# Mutating a minibinder against a PEGA domain-containing protein

The target was a PEGA domain-containing protein from Ruficoccus.

Target sequence (possibly a single domain): MFKKVNLLVPALLISVFATGCSTFEKGSPEAVEVQSFPPGANVYVNGDLVGQTPYTVELGRKSTATVEVEKDGYRTKTVSVAPIENENSRDVVQFGLLHEVGYYQSLSPNPISVQLVPNEIPTSRSADQYGEMLELISVVDQQRESGQIDPVEHKYKVEKIIEFYTE

Starting binder: QNNHDAIEEAIEISKLLEIAKDHYRDFLEEYKYMLKNGDKEDEEDRAKIENLKNKVEAFARLIKKYERKLAQ

Modelled complex:
Amino acid sequence: MFKKVNLLVPALLISVFATGCSTFEKGSPEAVEVQSFPPGANVYVNGDLVGQTPYTVELGRKSTATVEVEKDGYRTKTVSVAPIENENSRDVVQFGLLHEVGYYQSLSPNPISVQLVPNEIPTSRSADQYGEMLELISVVDQQRESGQIDPVEHKYKVEKIIEFYTE
Amino acid sequence: QNNHDAIEEAIEISKLLEIAKDHYRDFLEEYKYMLKNGDKEDEEDRAKIENLKNKVEAFARLIKKYERKLAQ
């Protein structure tokens, strides 16, 4: 009985120290919501896959993180999430442990909301822009017919192509 | 299951058809207005009329495409 209790206590202390070191280096965690349309996009934080949109990621308030939102058939969106001064920093001199853990900072942007750009959208228009529009819509229609994209994605891509050529 | 998939596809294509028809109607109205009221001697007005004609033709083709899909 007595020896078993002693072994458990050291393990708990080690876990507490590990958590404290991460908070000290990166700041206390803040929940950052990542949303996209279409939904179900992969979310990478500093190169590591963490989930799919809509997703809430815990990020330290003192460090910048690179968030990538990736979905097949769309351009990858990269967002830099960085500390900014929050309401707690107003009219105070910032020092001590509160400063070191990022008490006076929040992450921005939060939430991250992304309208994913279909790969079919060109960087520039040709001289026959409406013939080009019809051709790109035909490509997207074939993606739907082959089952590569679902109905929600199909409508979204066609609407984005039309929007690009009519504005 | 096949009936559900066919109904969902018809709803999907019907919404795309409505989008195409809305654009066609708006550009056709603007085209008719410019044909009646535009200054044929003005370079800007001539370019606008030609652009509207091309828009109307493109959306007419898109409408025909989706109407054929619904008829299948």

However plausible they look, all structures and binding effects described here were computed, and none was measured.

## 1. E12R

In the binder's first helix, E12 lay against target R144, P151 and H154, forming a salt bridge with R144 and a hydrogen bond to H154. E12R left the binder's predicted hold far looser than that of the starting design, which remained the baseline.

The mutant could not be placed reliably on the target. A likely cause was repulsion between the new positive charge and target R144.

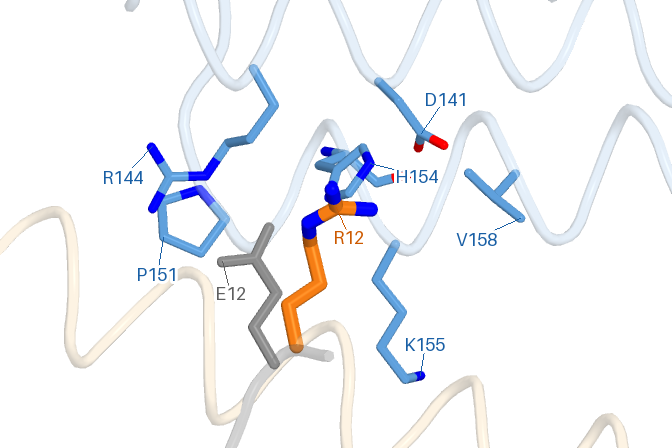
E12R overlaid on the baseline pose, with the old side chain gray, the new one orange and target residues, including R144, P151 and H154, blue. Each close-up shows one of several predicted models, with close polar atoms joined by dashes; only those that persist from model to model count as bonds in the text.

## 2. E12W

This candidate replaced the same glutamate, with its polar links to target R144 and H154, by tryptophan. E12W was predicted to benefit binding and became the baseline.

W12 rested against target P151, V152 and K155, where its broad ring probably covered nonpolar surface better than glutamate had. Binder E9 took over the salt bridge to R144, while binder L16 and I19 gained contacts with target H154 and K155, respectively.

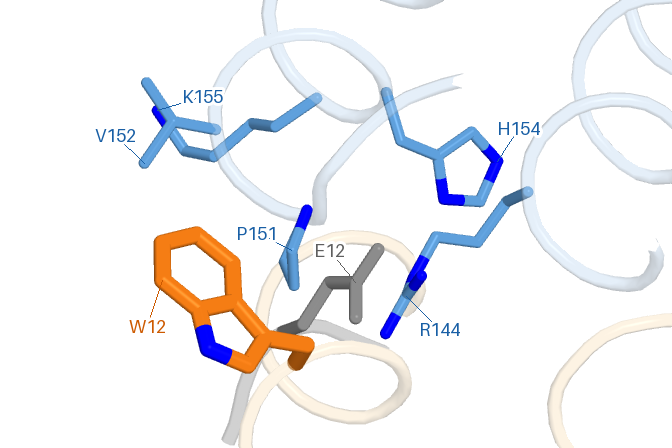
E12W beside target R144, P151, V152, H154 and K155.

## 3. R61E

R61, in the binder's second helix, leaned on target L134. With the charge reversed by R61E, computed affinity held about level, and the baseline stayed.

E61 still touched L134, and binder K65 gained a hydrogen bond to target S138. Contact with the leucine presumably relied on the side chain's carbon stem, regardless of the charge at its tip.

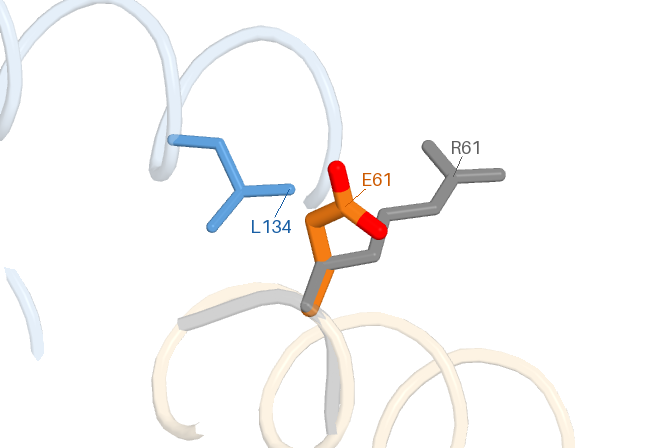
R61E next to target L134.

## 4. F27I

Binder F27, in the first helix, met target T166. The bottom line on F27I was essentially unaffected binding in the prediction, and the mutation was not kept.

I27 had no consistent contact with the target, while binder A58 picked one up with target L134. The ring's contact with T166 therefore seemed to contribute little.

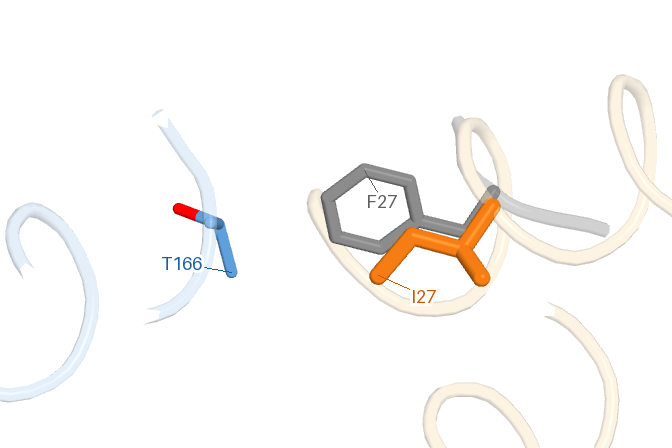
F27I next to target T166.

## 5. A58I

The methyl group of binder A58, in the second helix, sat against target Y130. As a variant of the baseline, A58I was modelled as a much weaker binder and was dropped.

I58 reached target Y130, M133 and L134, but binder L16, N51 and Y66 lost their packing against target H154, Y130 and D141, respectively. The branched side chain may have acted as a wedge, gaining local contact at the expense of the wider fit.

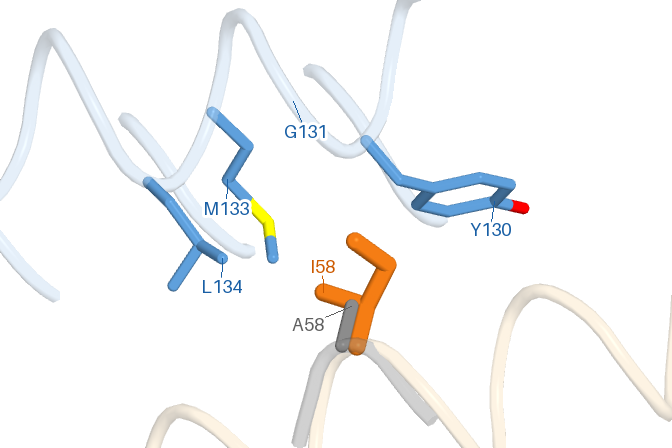
A58I among target Y130, G131, M133 and L134.

## 6. L62F

One turn along the binder's second helix, L62 nestled against target L134 and I137. L62F left the expected grip far looser than the baseline's, so leucine stayed.

No dependable bound arrangement emerged, leaving no new contacts to inspect. Both side chains are hydrophobic, so the trouble was probably the size and shape of the rigid ring.

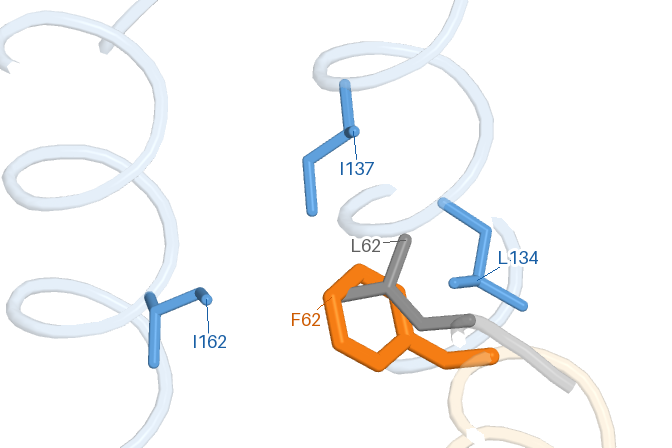
L62F with target L134, I137 and I162.

## 7. K55F

Binder K55, also in the second helix, lay against target Y130 and T166 without forming a salt bridge. K55F was predicted to be beneficial for binding, making E12W+K55F the baseline.

F55 kept both neighbours and added target M133 and Y165, while binder A58 traded its contact with Y130 for one with target L134. This largely aromatic and hydrophobic patch plausibly suited a phenyl ring better than a charged lysine, which is costly to shield from water.

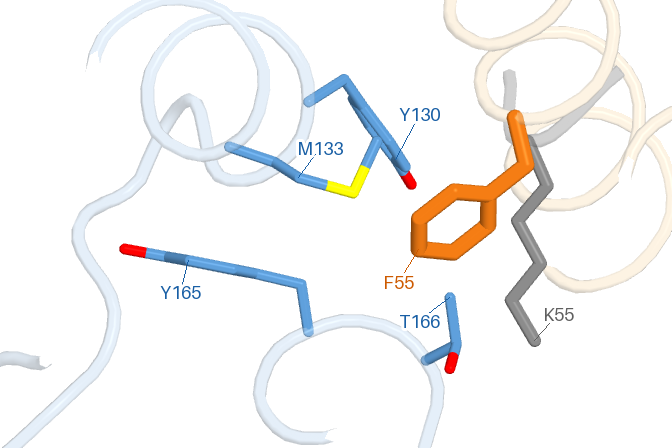
K55F among target Y130, M133, Y165 and T166.

## 8. Y66F

Late in the second helix, binder Y66 both touched target D141 and hydrogen-bonded to it. As a result of Y66F, predicted affinity fell sharply, and tyrosine was retained.

The candidate's position on the target was too uncertain to interpret. Because the mutation removed only a hydroxyl group, the result suggested that the hydrogen bond to D141 was an important anchor.

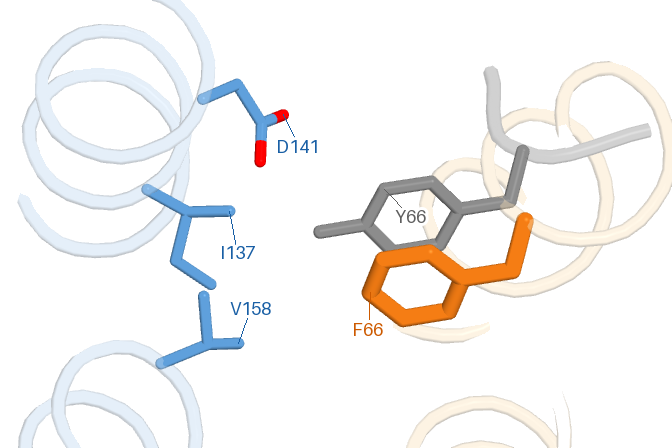
Y66F near target I137, D141 and V158.

## 9. N51F

Earlier in that helix, binder N51 rested against target Y130 and made a hydrogen bond with it. The computed verdict on N51F was much poorer binding, and the baseline stood.

F51 only grazed target Q129, and binder R61 lost touch with target L134. The mutation apparently gave up a well-placed polar interaction without providing any ring stacking on Y130 in return.

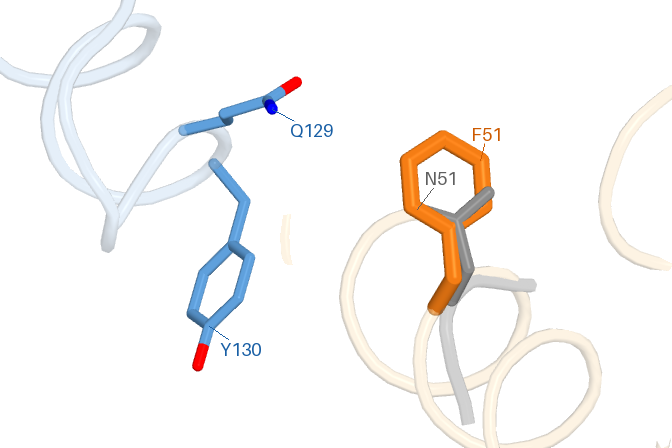
N51F beside target Q129 and Y130.

## 10. F59Y

From the second helix, binder F59 reached target M133, I162 and T166. The F59Y variant was predicted to be a far weaker binder than the baseline and was set aside.

Y59 kept the same neighbours, although binder R61 lost its contact with target L134. The contacts alone hardly explained so large an effect. One possibility was that the added hydroxyl became buried in mostly nonpolar surroundings without a hydrogen-bond partner.

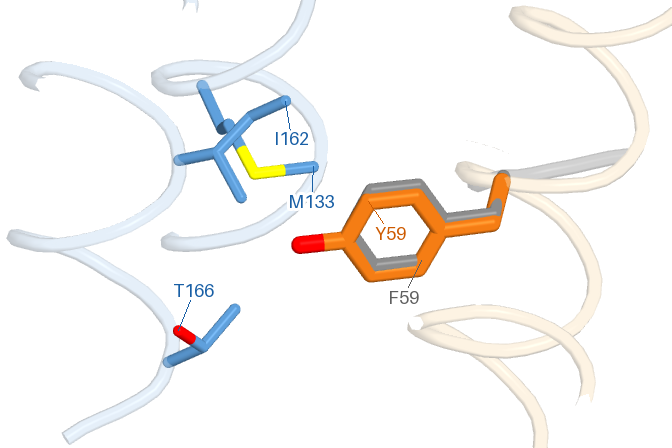
F59Y with target M133, I162 and T166.

## 11. K65Y

Binder K65, in the second helix, formed a salt bridge with target D141. K65Y loosened the modelled hold relative to the baseline and was not adopted.

Y65 made a hydrogen bond to D141 instead, and on the other helix binder K15 lost contact with target K155. Accommodating the bulky ring may have disturbed how the binder sat, so the missing salt bridge was not necessarily to blame.

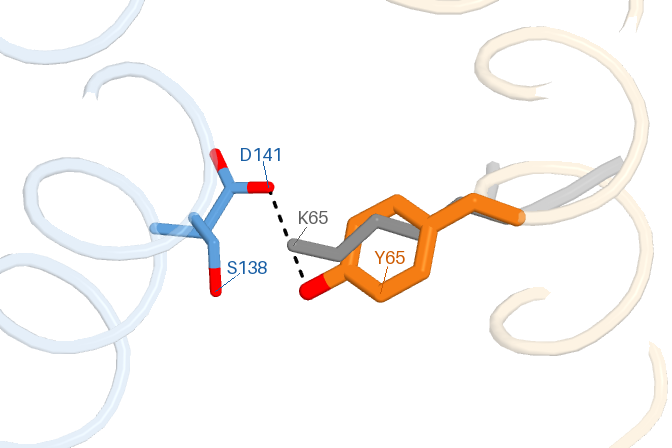
K65Y beside target S138 and D141.

## 12. F55M

This candidate put methionine in place of binder F55, whose ring touched target Y130, M133, Y165 and T166. F55M was expected to be detrimental to binding, so phenylalanine stayed.

M55 kept Y130, Y165 and T166 but no longer reached M133. A slim, flexible chain probably filled this patch less completely than the ring, despite also being hydrophobic.

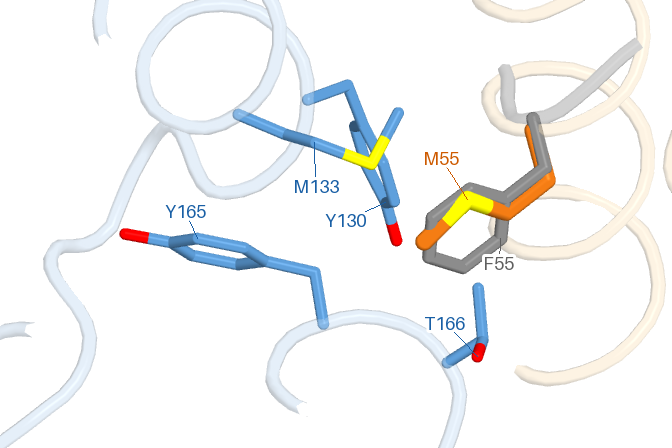
F55M among target Y130, M133, Y165 and T166.

## 13. N54V

The adjacent binder residue, N54, lay alongside target Y130. With N54V, computed affinity dropped steeply, and the mutation was discarded.

V54 still touched Y130, and binder A58 now did too. However, binder N51 lost both its hydrogen bond and its packing with that tyrosine, and binder F55 also lost contact with it. Valine branches close to the backbone and is a modest helix former, either of which might have upset the arrangement around Y130.

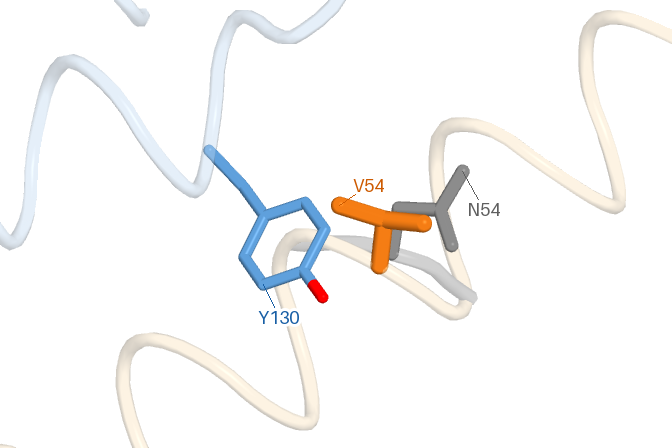
N54V next to target Y130.

## 14. L16K

In the first helix, binder L16 was tucked against target H154, K155 and V158. For L16K, the prediction came down to much poorer binding, and the baseline was unchanged.

The modelling gave no trustworthy placement for this candidate. A positive charge was probably unwelcome so close to the target's nonpolar V158 and like-charged K155.

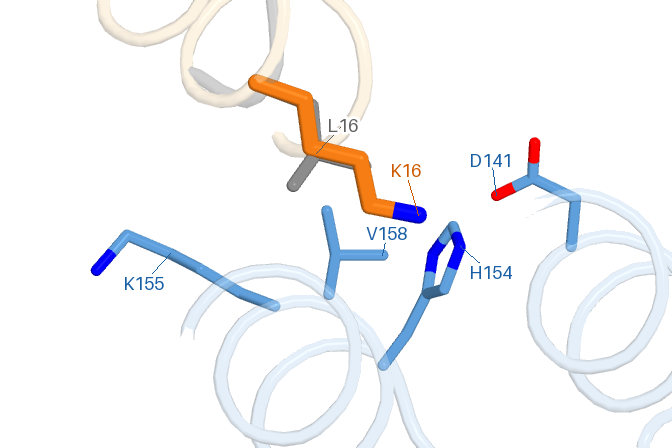
L16K overlaid on the baseline pose, with target D141, H154, K155 and V158.

## 15. R61Q

Here binder R61, which contacted target L134, became an uncharged glutamine. R61Q was predicted to be about as effective a binder as the baseline and was not carried forward.

Q61 preserved the L134 contact. Together with R61E, this suggested that charge mattered little here, at least among fairly long side chains.

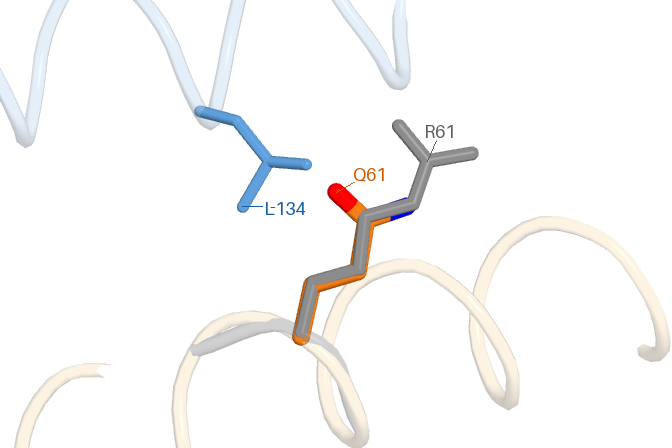
R61Q next to target L134.

## 16. L16A

This mutation trimmed binder L16, the neighbour of target H154, K155 and V158, down to alanine. L16A left the predicted hold much as it was, and the baseline kept leucine.

A16 only brushed H154. Binder W12 moved from target P151 and V152 to D141, R144 and E145, and binder E9 lost its salt bridge with R144. The tryptophan's new contacts may have offset these losses, which also pointed to lysine's charge, more than leucine's absence, as the problem in L16K.

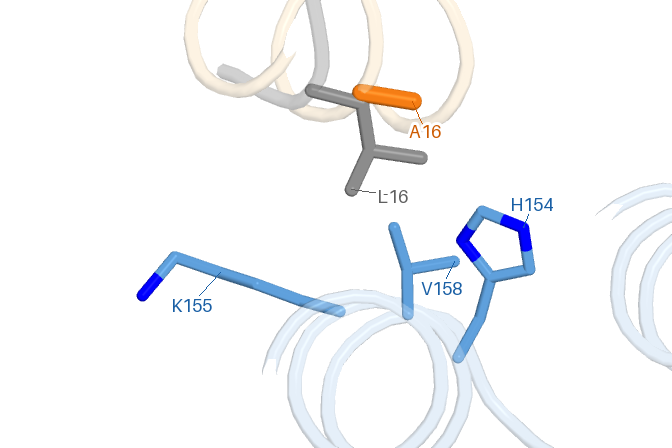
L16A with target H154, K155 and V158.

## 17. K65L

Leucine replaced binder K65, the salt-bridge partner of target D141. K65L was modelled as roughly neutral for binding and was not kept.

L65 made only marginal contact with D141. The salt bridge thus seemed dispensable, supporting the idea that K65Y had suffered from the shape or bulk of its ring.

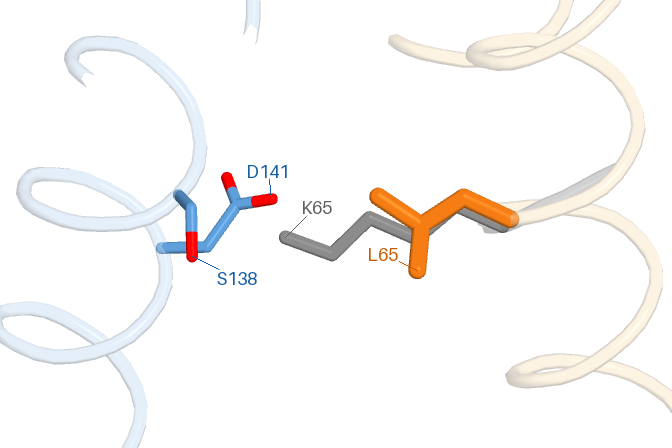
K65L beside target S138 and D141.

## 18. E9R

Binder E9, in the first helix, formed a salt bridge with target R144 in the baseline. As a result of E9R, predicted affinity decreased greatly, and glutamate stayed.

R9 paired with target E145 instead. Since L16A had lost the original bridge at no clear cost, the likelier problem was a positive charge near R144, much as with E12R.

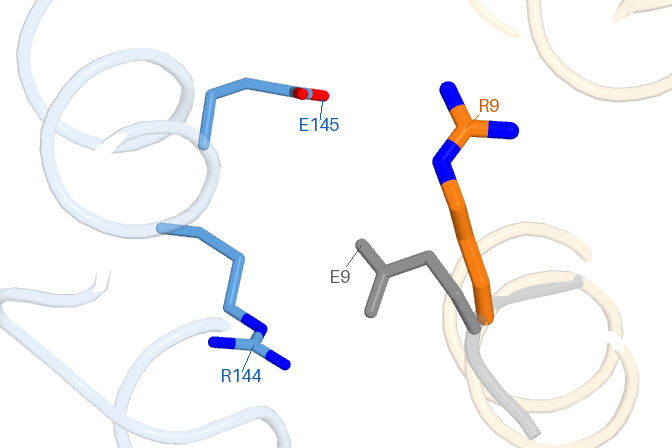
E9R beside target R144 and E145.

## The resulting design and what the predictions favored

The best design overall was E12W+K55F, predicted to bind far better than the starting sequence, with a confidently modelled interface.

Final binder: QNNHDAIEEAIWISKLLEIAKDHYRDFLEEYKYMLKNGDKEDEEDRAKIENLKNFVEAFARLIKKYERKLAQ

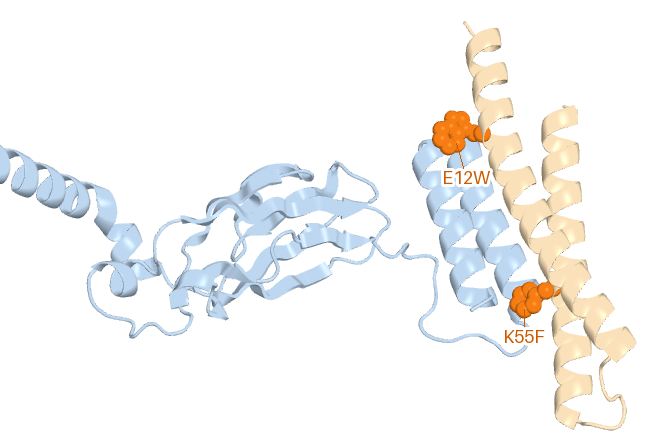
The whole final complex, with the target pale blue, the binder pale orange and the E12W+K55F side chains as orange spheres.

The predictions favored large aromatic side chains at two sites on the target's helical surface: binder W12 against P151, V152 and K155, and binder F55 against Y130, M133, Y165 and T166. The hydrophobic middle of the interface called for a close fit, with a small residue at binder position 58, phenylalanine at 59 and leucine at 62. Among polar contacts, the predictions favored binder N51 and N54 around target Y130, the hydroxyl of binder Y66 on target D141, and glutamate over arginine at binder position 9.

Binder positions 27 and 61 tolerated the substitutions tried, and alanine at 16 and leucine at 65 were also accepted. The changes to avoid in the binder, according to the predictions, were positive charge at 9, 12 or 16, extra bulk at 58 or 62, tyrosine at 59 or 65, and nonpolar replacements for N51, N54 or Y66.